# Editing a nanobody against a PaaI family thioesterase

The starting design is a 124-residue nanobody modelled against a PaaI family thioesterase from Eubacteriales. All structures and outcomes here are computed, and none has been checked by experiment.

Target sequence, possibly one domain of a larger protein: MNQTEFVEELKSVTESAAKQPERFNDRLGIYYLDCNIEEKWIELGFDVGEWSKNPSGDVHGGVICSLFDTATGMGAVALTQKNVTTTDISVSFLKPFSGTQYVFHIDYNNVGRRMVRAIGKAYDRQSGKLCATSMSSFMIVGERSMAMRV

Starting nanobody: QVQLQESGGGLVQPGGSLRLSCAASGRTFSSSTMGWFRQAPGKGREFVASINWNDGVADYTDSVKGRFTISRDNAKNTMYLQMNNLKPEDTATYYCARRPRITSESDGELKYHWGQGTQVTVSS

In silico complex, binder last:
Amino acid sequence: MNQTEFVEELKSVTESAAKQPERFNDRLGIYYLDCNIEEKWIELGFDVGEWSKNPSGDVHGGVICSLFDTATGMGAVALTQKNVTTTDISVSFLKPFSGTQYVFHIDYNNVGRRMVRAIGKAYDRQSGKLCATSMSSFMIVGERSMAMRV
Amino acid sequence: QVQLQESGGGLVQPGGSLRLSCAASGRTFSSSTMGWFRQAPGKGREFVASINWNDGVADYTDSVKGRFTISRDNAKNTMYLQMNNLKPEDTATYYCARRPRITSESDGELKYHWGQGTQVTVSS
Repeated sequence: MNQTEFVEELKSVTESAAKQPERFNDRLGIYYLDCNIEEKWIELGFDVGEWSKNPSGDVHGGVICSLFDTATGMGAVALTQKNVTTTDISVSFLKPFSGTQYVFHIDYNNVGRRMVRAIGKAYDRQSGKLCATSMSSFMIVGERSMAMRV
Repeated sequence: QVQLQESGGGLVQPGGSLRLSCAASGRTFSSSTMGWFRQAPGKGREFVASINWNDGVADYTDSVKGRFTISRDNAKNTMYLQMNNLKPEDTATYYCARRPRITSESDGELKYHWGQGTQVTVSS
């Protein structure tokens, strides 16, 4: 897979998720920002709404975990062209998510036959502050039937 | 070192249009995310729009979607922001910005490279 193909795969995965209006991913405001096939990283943007907020007005920690899970999983699908399922995710919260727009940068440290391992970083898009990090693993569970499906 | 220069700001009536330009010197835009931020008096800088230089993918904050269009000209190493149907709340200093590349070794705040800014005033 070359860079152009990787960009198109990642866009396809993110656009497909946004077309399911009754599902969690439609509420995330997810969109493609950047990626690199040779260095094995992606960047996705998330515009989360008021539904995501805790009583203090910051994005709920559980939602942040879900953002990492979704972003990392989408990139793993695009990178491997296979279905994946999360085996573990650990998130360290460094600063409150008090804004509305975020950049999630995911590095894929290891892409094996059966497992994908990744490190994520979430930035407030307006301030540039690093707000959270993640470490996660995904199991490769099958082939994508990719002809017309994403 | 990246040097960014904005131009095209000015005074315009509500409903009017302006086109901002950001020219870069050096080998600035390849493999970069470039964008526009704005700062109204007494407020922090806020994201307006960005463009991935390599594939031209654009993104916008909600308040400008459908009114603003970001674009690039690779040959001129220049980024543009076309601003249509301007409103008084769009009044701000507009800054061109280059986001630093995030790597596996990145561990802190993103330190944007900023232009000098250009004033946009929307007033009757």

Residues are numbered sequentially along each chain, without an antibody numbering scheme. The nanobody sits on a group of target strands and their adjoining loops. Its CDR2 lies along the target strand from Tyr31 to Asp34, while CDR3 reaches from the target's Glu39 and Glu43 across His105, Lys121 and Tyr123 to the loop around Gly128. Framework residues Phe37 and Phe47 rest against the target's Gln126 and Arg125, respectively.

Each step makes an edit to the reference, the best design so far, which is initially the starting nanobody.

## 1. Asn52→Gln

Asn52 in CDR2 hydrogen bonds to the target's Asp34 and to the backbone of its Leu33. The edit keeps the amide but lengthens the side chain by one methylene.

The change is predicted to be severely damaging, and the reference stands. The variant finds no dependable docking position, so its contacts cannot be read. Hydrogen bonds are sensitive to distance and angle, and glutamine probably carries the amide beyond the spot where it can serve both partners.

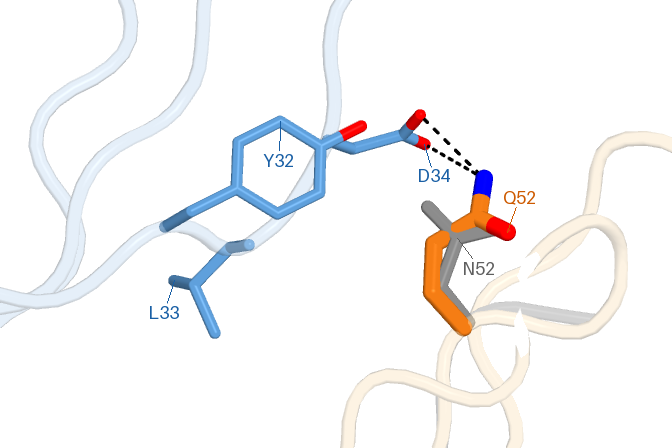
Asn52→Gln beside target Tyr32, Leu33 and Asp34, with the old side chain gray, the new one orange and target residues blue. Only one of the repeated predictions is pictured each time, with dashes for its possible hydrogen bonds; the text follows the consensus of the predictions, so the two can differ.

## 2. Thr103→Arg

Thr103 in CDR3 uses its backbone to hydrogen bond to the target's Lys121. Arginine replaces its small, branched side chain with a long, positive one.

This variant comes out far behind in the prediction and is dropped. Its placement on the target is uncertain. Although arginine has the same backbone groups, its bulk or charge may keep the loop from lying close enough to use them.

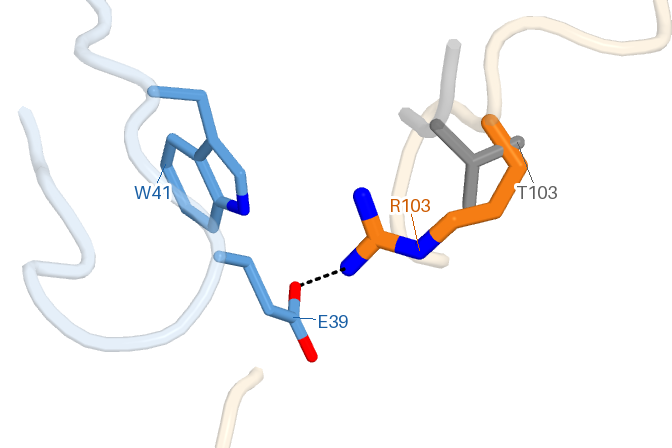
Thr103→Arg with target Glu39 and Trp41.

## 3. Leu110→His

Leu110, later in CDR3, rests against the target's Tyr123 and Gly128 and shares a backbone-to-backbone hydrogen bond with that glycine.

With histidine here, the nanobody is expected to be a much weaker binder, so leucine stays. No reliable complex emerges. A flat, polar imidazole is plausibly a poor substitute for a nonpolar side chain that fits against the tyrosine ring.

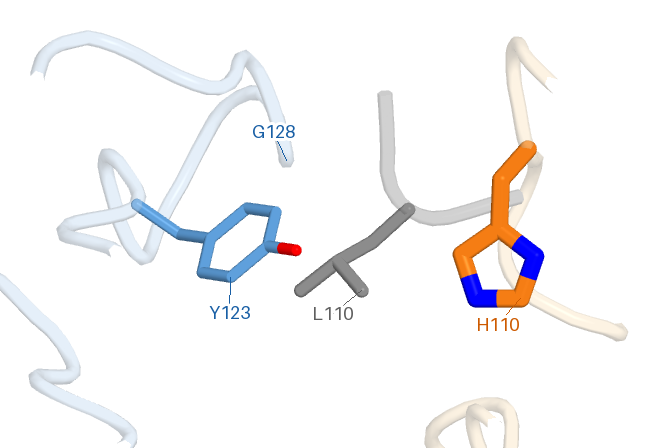
Leu110→His, with the variant superimposed on the reference's pose, beside target Tyr123 and Gly128.

## 4. Ser104→Lys

Ser104 in CDR3 also makes a backbone hydrogen bond to the target's Lys121. The edit gives it a long side chain ending in a positive charge.

The edit is predicted to be advantageous, and the variant becomes the reference. Lys104 keeps the backbone bond and now lies against the target's Asp107. The added reach probably helps, and the opposite charges may too, although the model shows no salt bridge between them.

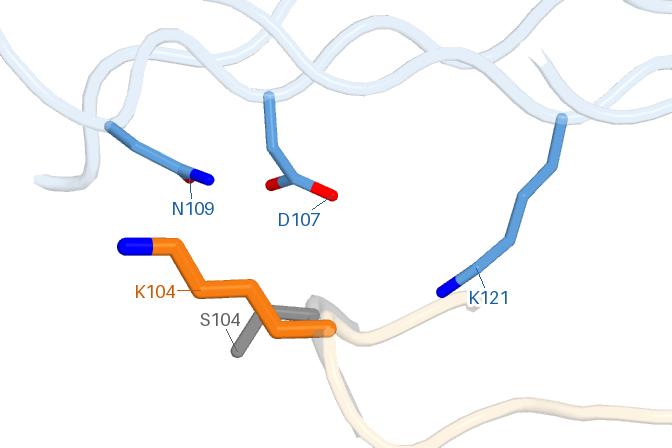
Ser104→Lys with target Asp107, Asn109 and Lys121.

## 5. Thr33→Leu

The nanobody's Thr33, in CDR1, has no consistent contact with the target. Leucine is larger and lacks its hydroxyl.

This design comes out ahead in the prediction and is carried forward. The new leucine just grazes the target's Leu33 and Glu43, while the nanobody's Asp59 loses some packing against target Arg125. Leucine may fill a little spare room, but such light contact explains the gain only weakly.

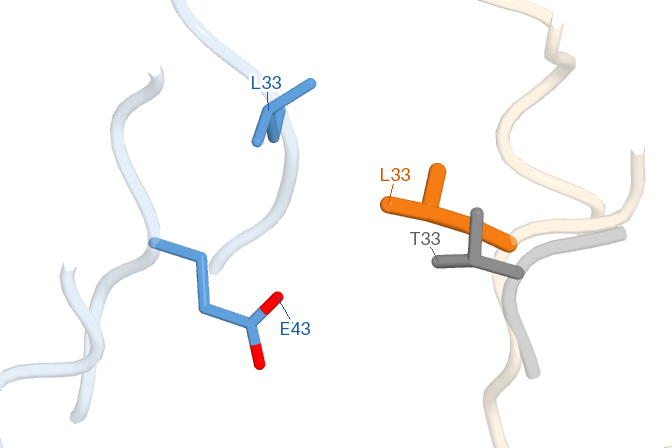
The nanobody's Thr33→Leu edit with target Leu33 and Glu43.

## 6. Ser31→Thr

Ser31 is another CDR1 residue without a lasting target contact. Threonine preserves its hydroxyl and adds a methyl group.

The substitution is predicted to be beneficial, and Thr31 joins Leu33 and Lys104 in the reference. Threonine makes no persistent contact either, so the interface offers no direct explanation. An effect on the shape of CDR1 is possible.

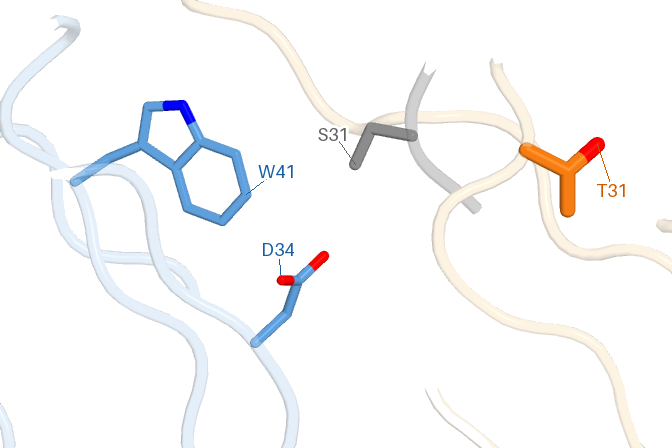
Ser31→Thr with target Asp34 and Trp41.

## 7. Ile102→Pro

Ile102 in CDR3 nestles against the target's His105 and Tyr123. Proline shortens the nonpolar side chain, restricts the backbone and removes its amide hydrogen.

The prediction is strongly deleterious, and the edit is discarded. The variant cannot be placed on the target with confidence. Proline probably covers the two rings less well, and it may distort the neighbouring backbone that binds target Lys121.

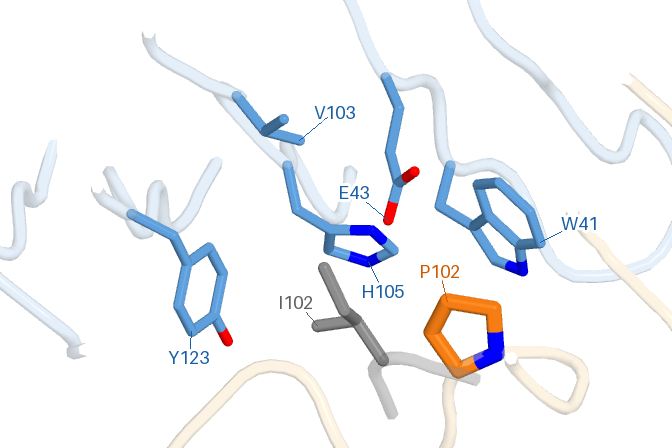
Ile102→Pro with target Trp41, Glu43, Val103, His105 and Tyr123.

## 8. Asp55→Ile

Asp55 in CDR2 hydrogen bonds to the target's Tyr32 but also sits near the like charge of target Asp34. Isoleucine removes both the charge and the side chain's capacity for hydrogen bonding.

The variant falls far behind in the prediction, leaving the reference unchanged. Ile55 touches Tyr32 without bonding to it, and the nanobody's Asn52 loses its bond to the backbone of target Leu33. The polar contact seems to be worth more than any relief from charge repulsion.

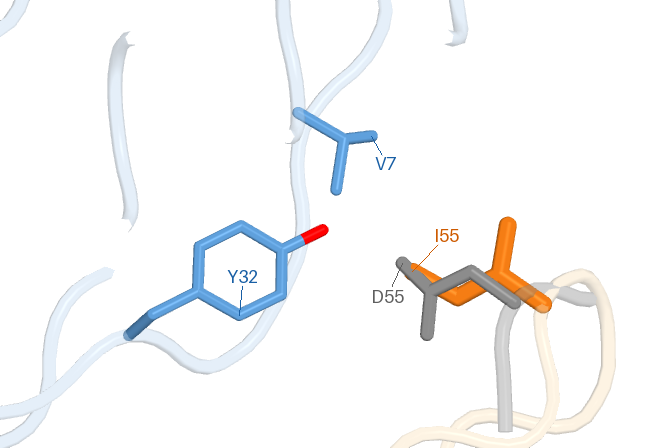
Asp55→Ile with target Val7 and Tyr32.

## 9. Arg99→Ile

Arg99, near the start of CDR3, forms a salt bridge with the target's Glu43. Isoleucine is shorter and uncharged.

This edit is predicted to be highly damaging and is not kept. Ile99 has no steady hold on the target. Nanobody residues Ile102, Glu109 and Tyr112 gain packing against target Val103, Lys129 and Gly128, respectively, but CDR2 loses the bonds from Asn52 to the target's Leu33 backbone and from Asp55 to its Tyr32. The salt bridge probably helps set the position of the whole nanobody, which extra packing does not make up for.

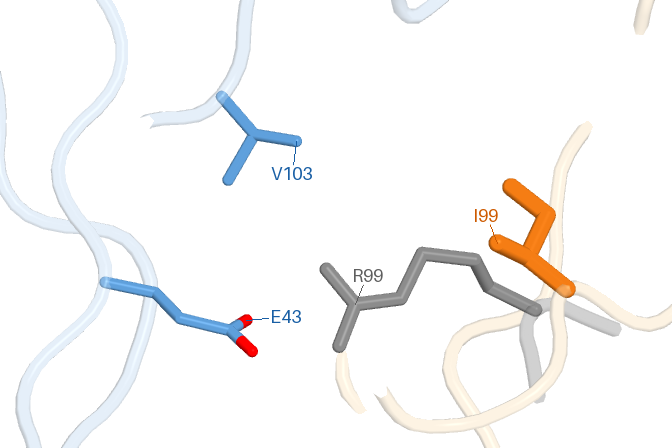
Arg99→Ile with target Glu43 and Val103.

## 10. Arg101→Tyr

Arg101 in CDR3 makes a salt bridge to Glu39, in a target loop. Tyrosine is also large and can donate a hydrogen bond, but it is neutral.

A much weaker binder is expected, so Arg101 remains. The model yields no trustworthy arrangement of the two proteins. The likely cause is the lost charge pair, though a rigid ring may also fit poorly where a flexible chain lay.

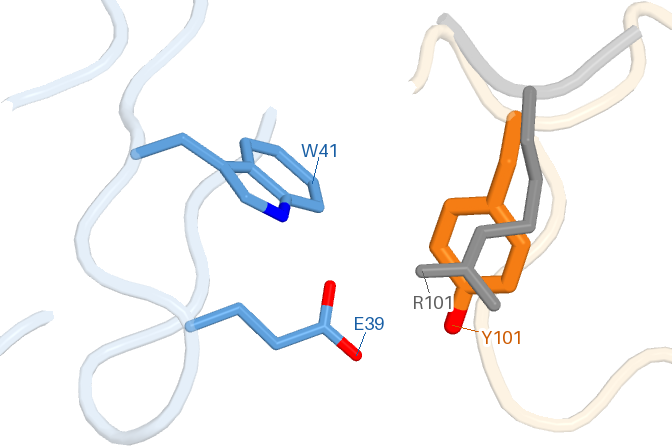
Arg101→Tyr with target Glu39 and Trp41.

## 11. Ser106→Asp

Ser106 in CDR3 hydrogen bonds through its backbone to the target's Lys121. Aspartate adds a negative charge on a short side chain.

The result is expected to be a stronger binder and becomes the new reference. Asp106 retains the backbone bond, and over in CDR2, Asp55 now touches the target's Val7. A carboxylate near Lys121 could be electrostatically favorable, but no salt bridge appears, so this reason is tentative.

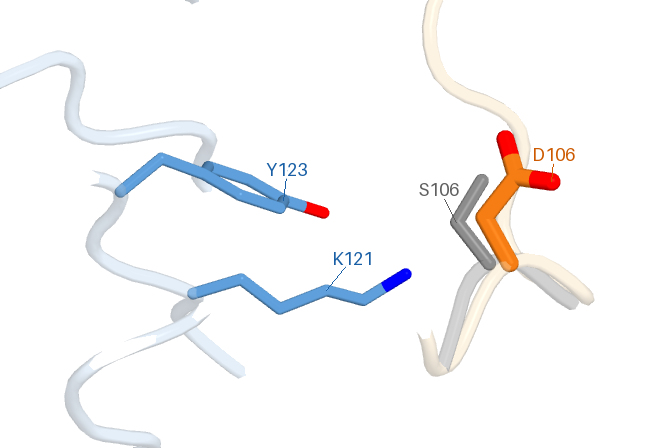
Ser106→Asp with target Lys121 and Tyr123.

## 12. Ile102→Pro with Asp106 present

The proline edit is now made on the reference containing Asp106. Ile102 still lies against the target's His105 and Tyr123.

The edit is again predicted to be severely deleterious, and isoleucine is retained. This time the contacts can be read: Pro102 touches His105 but no longer Tyr123, and the nanobody's Lys104 leaves target Asp107. Its Asp55 also moves away from the like-charged target Asp34. Together with step 7, this suggests that the position needs isoleucine's reach, its backbone freedom, or both.

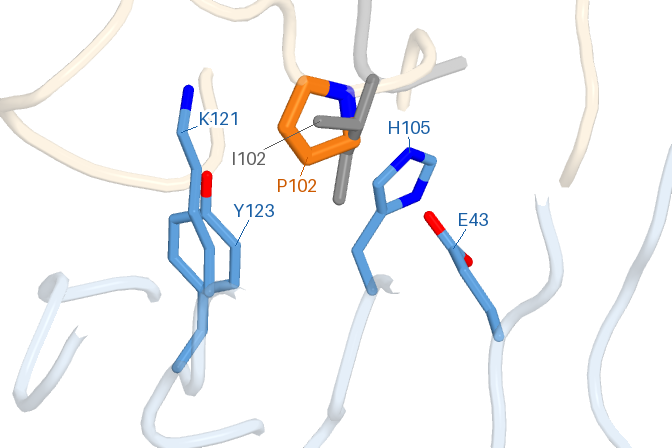
Ile102→Pro with target Glu43, His105, Lys121 and Tyr123.

## 13. Ser32→Thr

In the current reference, Ser32 of CDR1 hydrogen bonds to the target's Asp34. The edit adds a methyl group beside the hydroxyl.

The variant comes out behind in the prediction and is set aside. Thr32 makes the same hydrogen bond, so the contacts do not account for the loss. The methyl may crowd its surroundings. The same substitution is predicted to help at neighbouring position 31, which shows how local such preferences are.

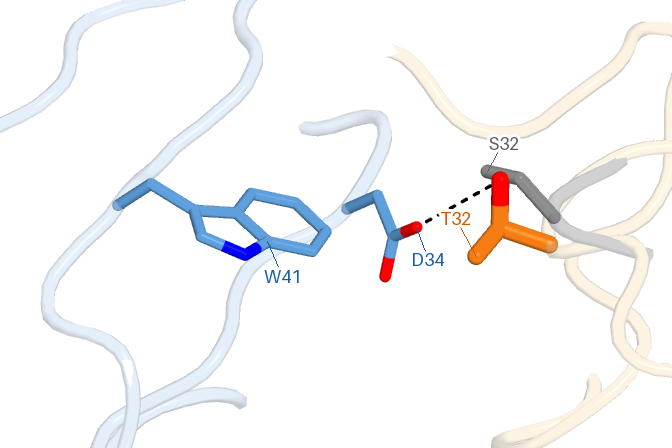
Ser32→Thr with target Asp34 and Trp41.

## 14. Tyr112→Trp

Tyr112, at the end of CDR3, hydrogen bonds to the backbone of the target's Arg125. Tryptophan offers a larger ring system without the hydroxyl.

This change is predicted to be damaging, and the reference keeps tyrosine. Trp112 only brushes Arg125, and the hydrogen bond is gone, presumably because the indole cannot put a donor where the hydroxyl was. The nanobody's Asp55 also shifts away from target Asp34, with no net benefit.

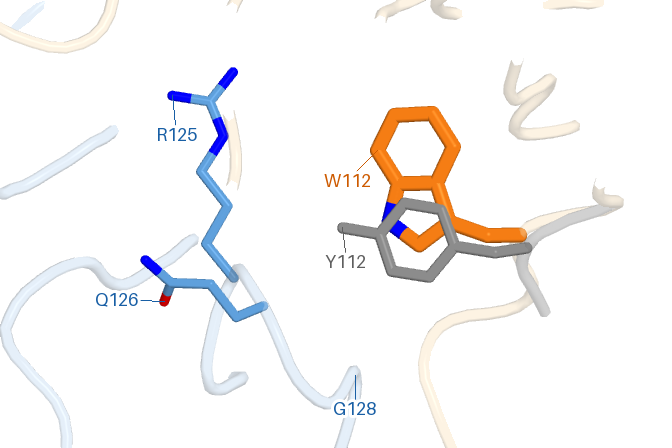
Tyr112→Trp with target Arg125, Gln126 and Gly128.

## 15. Asp55→Val

Asp55 now touches the target's Val7, hydrogen bonds to its Tyr32 and remains close to its Asp34. Valine is nonpolar and smaller than the isoleucine tried earlier.

The nanobody is expected to be a far weaker binder, and the edit is rejected. Val55 makes no stable target contact, and the nanobody's Ser32 loses its bond to Asp34. Both nonpolar replacements thus give up the Tyr32 bond and disturb a nearby one, suggesting that aspartate supports the surrounding polar network.

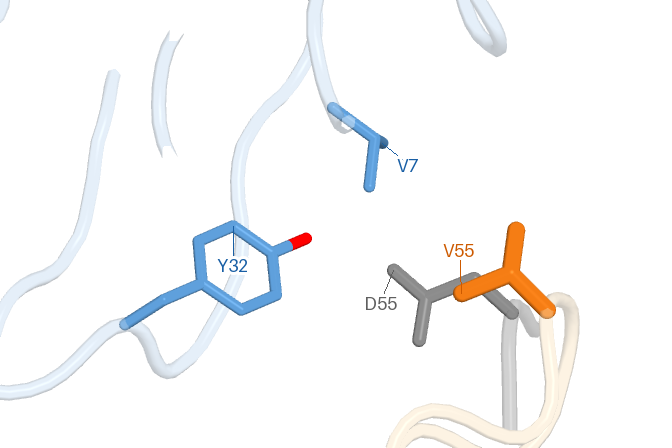
Asp55→Val with target Val7 and Tyr32.

## The resulting design

The best design is the reference from step 11, carrying Ser31→Thr + Thr33→Leu + Ser104→Lys + Ser106→Asp. It comes out far ahead of the starting nanobody in the prediction, and its interface is modelled with confidence.

Final nanobody: QVQLQESGGGLVQPGGSLRLSCAASGRTFSTSLMGWFRQAPGKGREFVASINWNDGVADYTDSVKGRFTISRDNAKNTMYLQMNNLKPEDTATYYCARRPRITKEDDGELKYHWGQGTQVTVSS

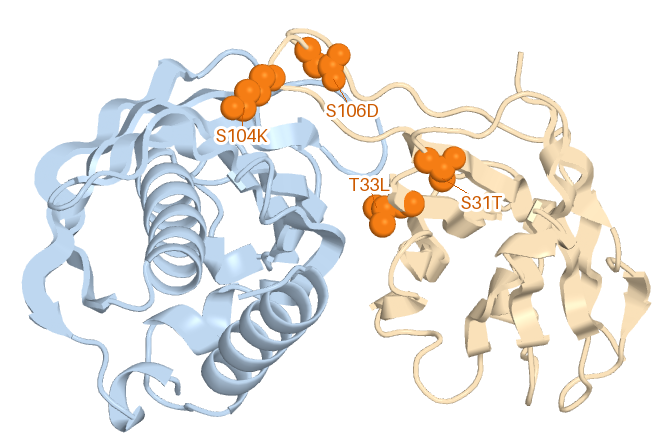
The whole final complex, with the target pale blue, the nanobody pale orange and the side chains that differ from the start as orange spheres.

## What this target wants from a binder

The predictions favor a precisely fitted polar patch along the target's Tyr32 to Asp34, supplied by the nanobody's Ser32, Asn52 and Asp55. In CDR3 they favor arginines at 99 and 101 to pair with target Glu43 and Glu39, nonpolar Ile102 and Leu110 against target Tyr123 and its neighbours, and Tyr112 to bond with the backbone of target Arg125. The nanobody's Phe37, Phe47, Ser50 and Asp59 also hold the Arg125 region, although no step tests them.

The predicted gains come from positions whose side chains initially do little at the interface. These favor threonine at 31, leucine at 33, a lysine at 104 that reaches target Asp107, and an aspartate at 106 near target Lys121. The predictions disfavor larger side chains at 32, 52 and 112, nonpolar ones at 55, proline at 102, arginine at 103, histidine at 110, and the loss of either arginine's salt bridge.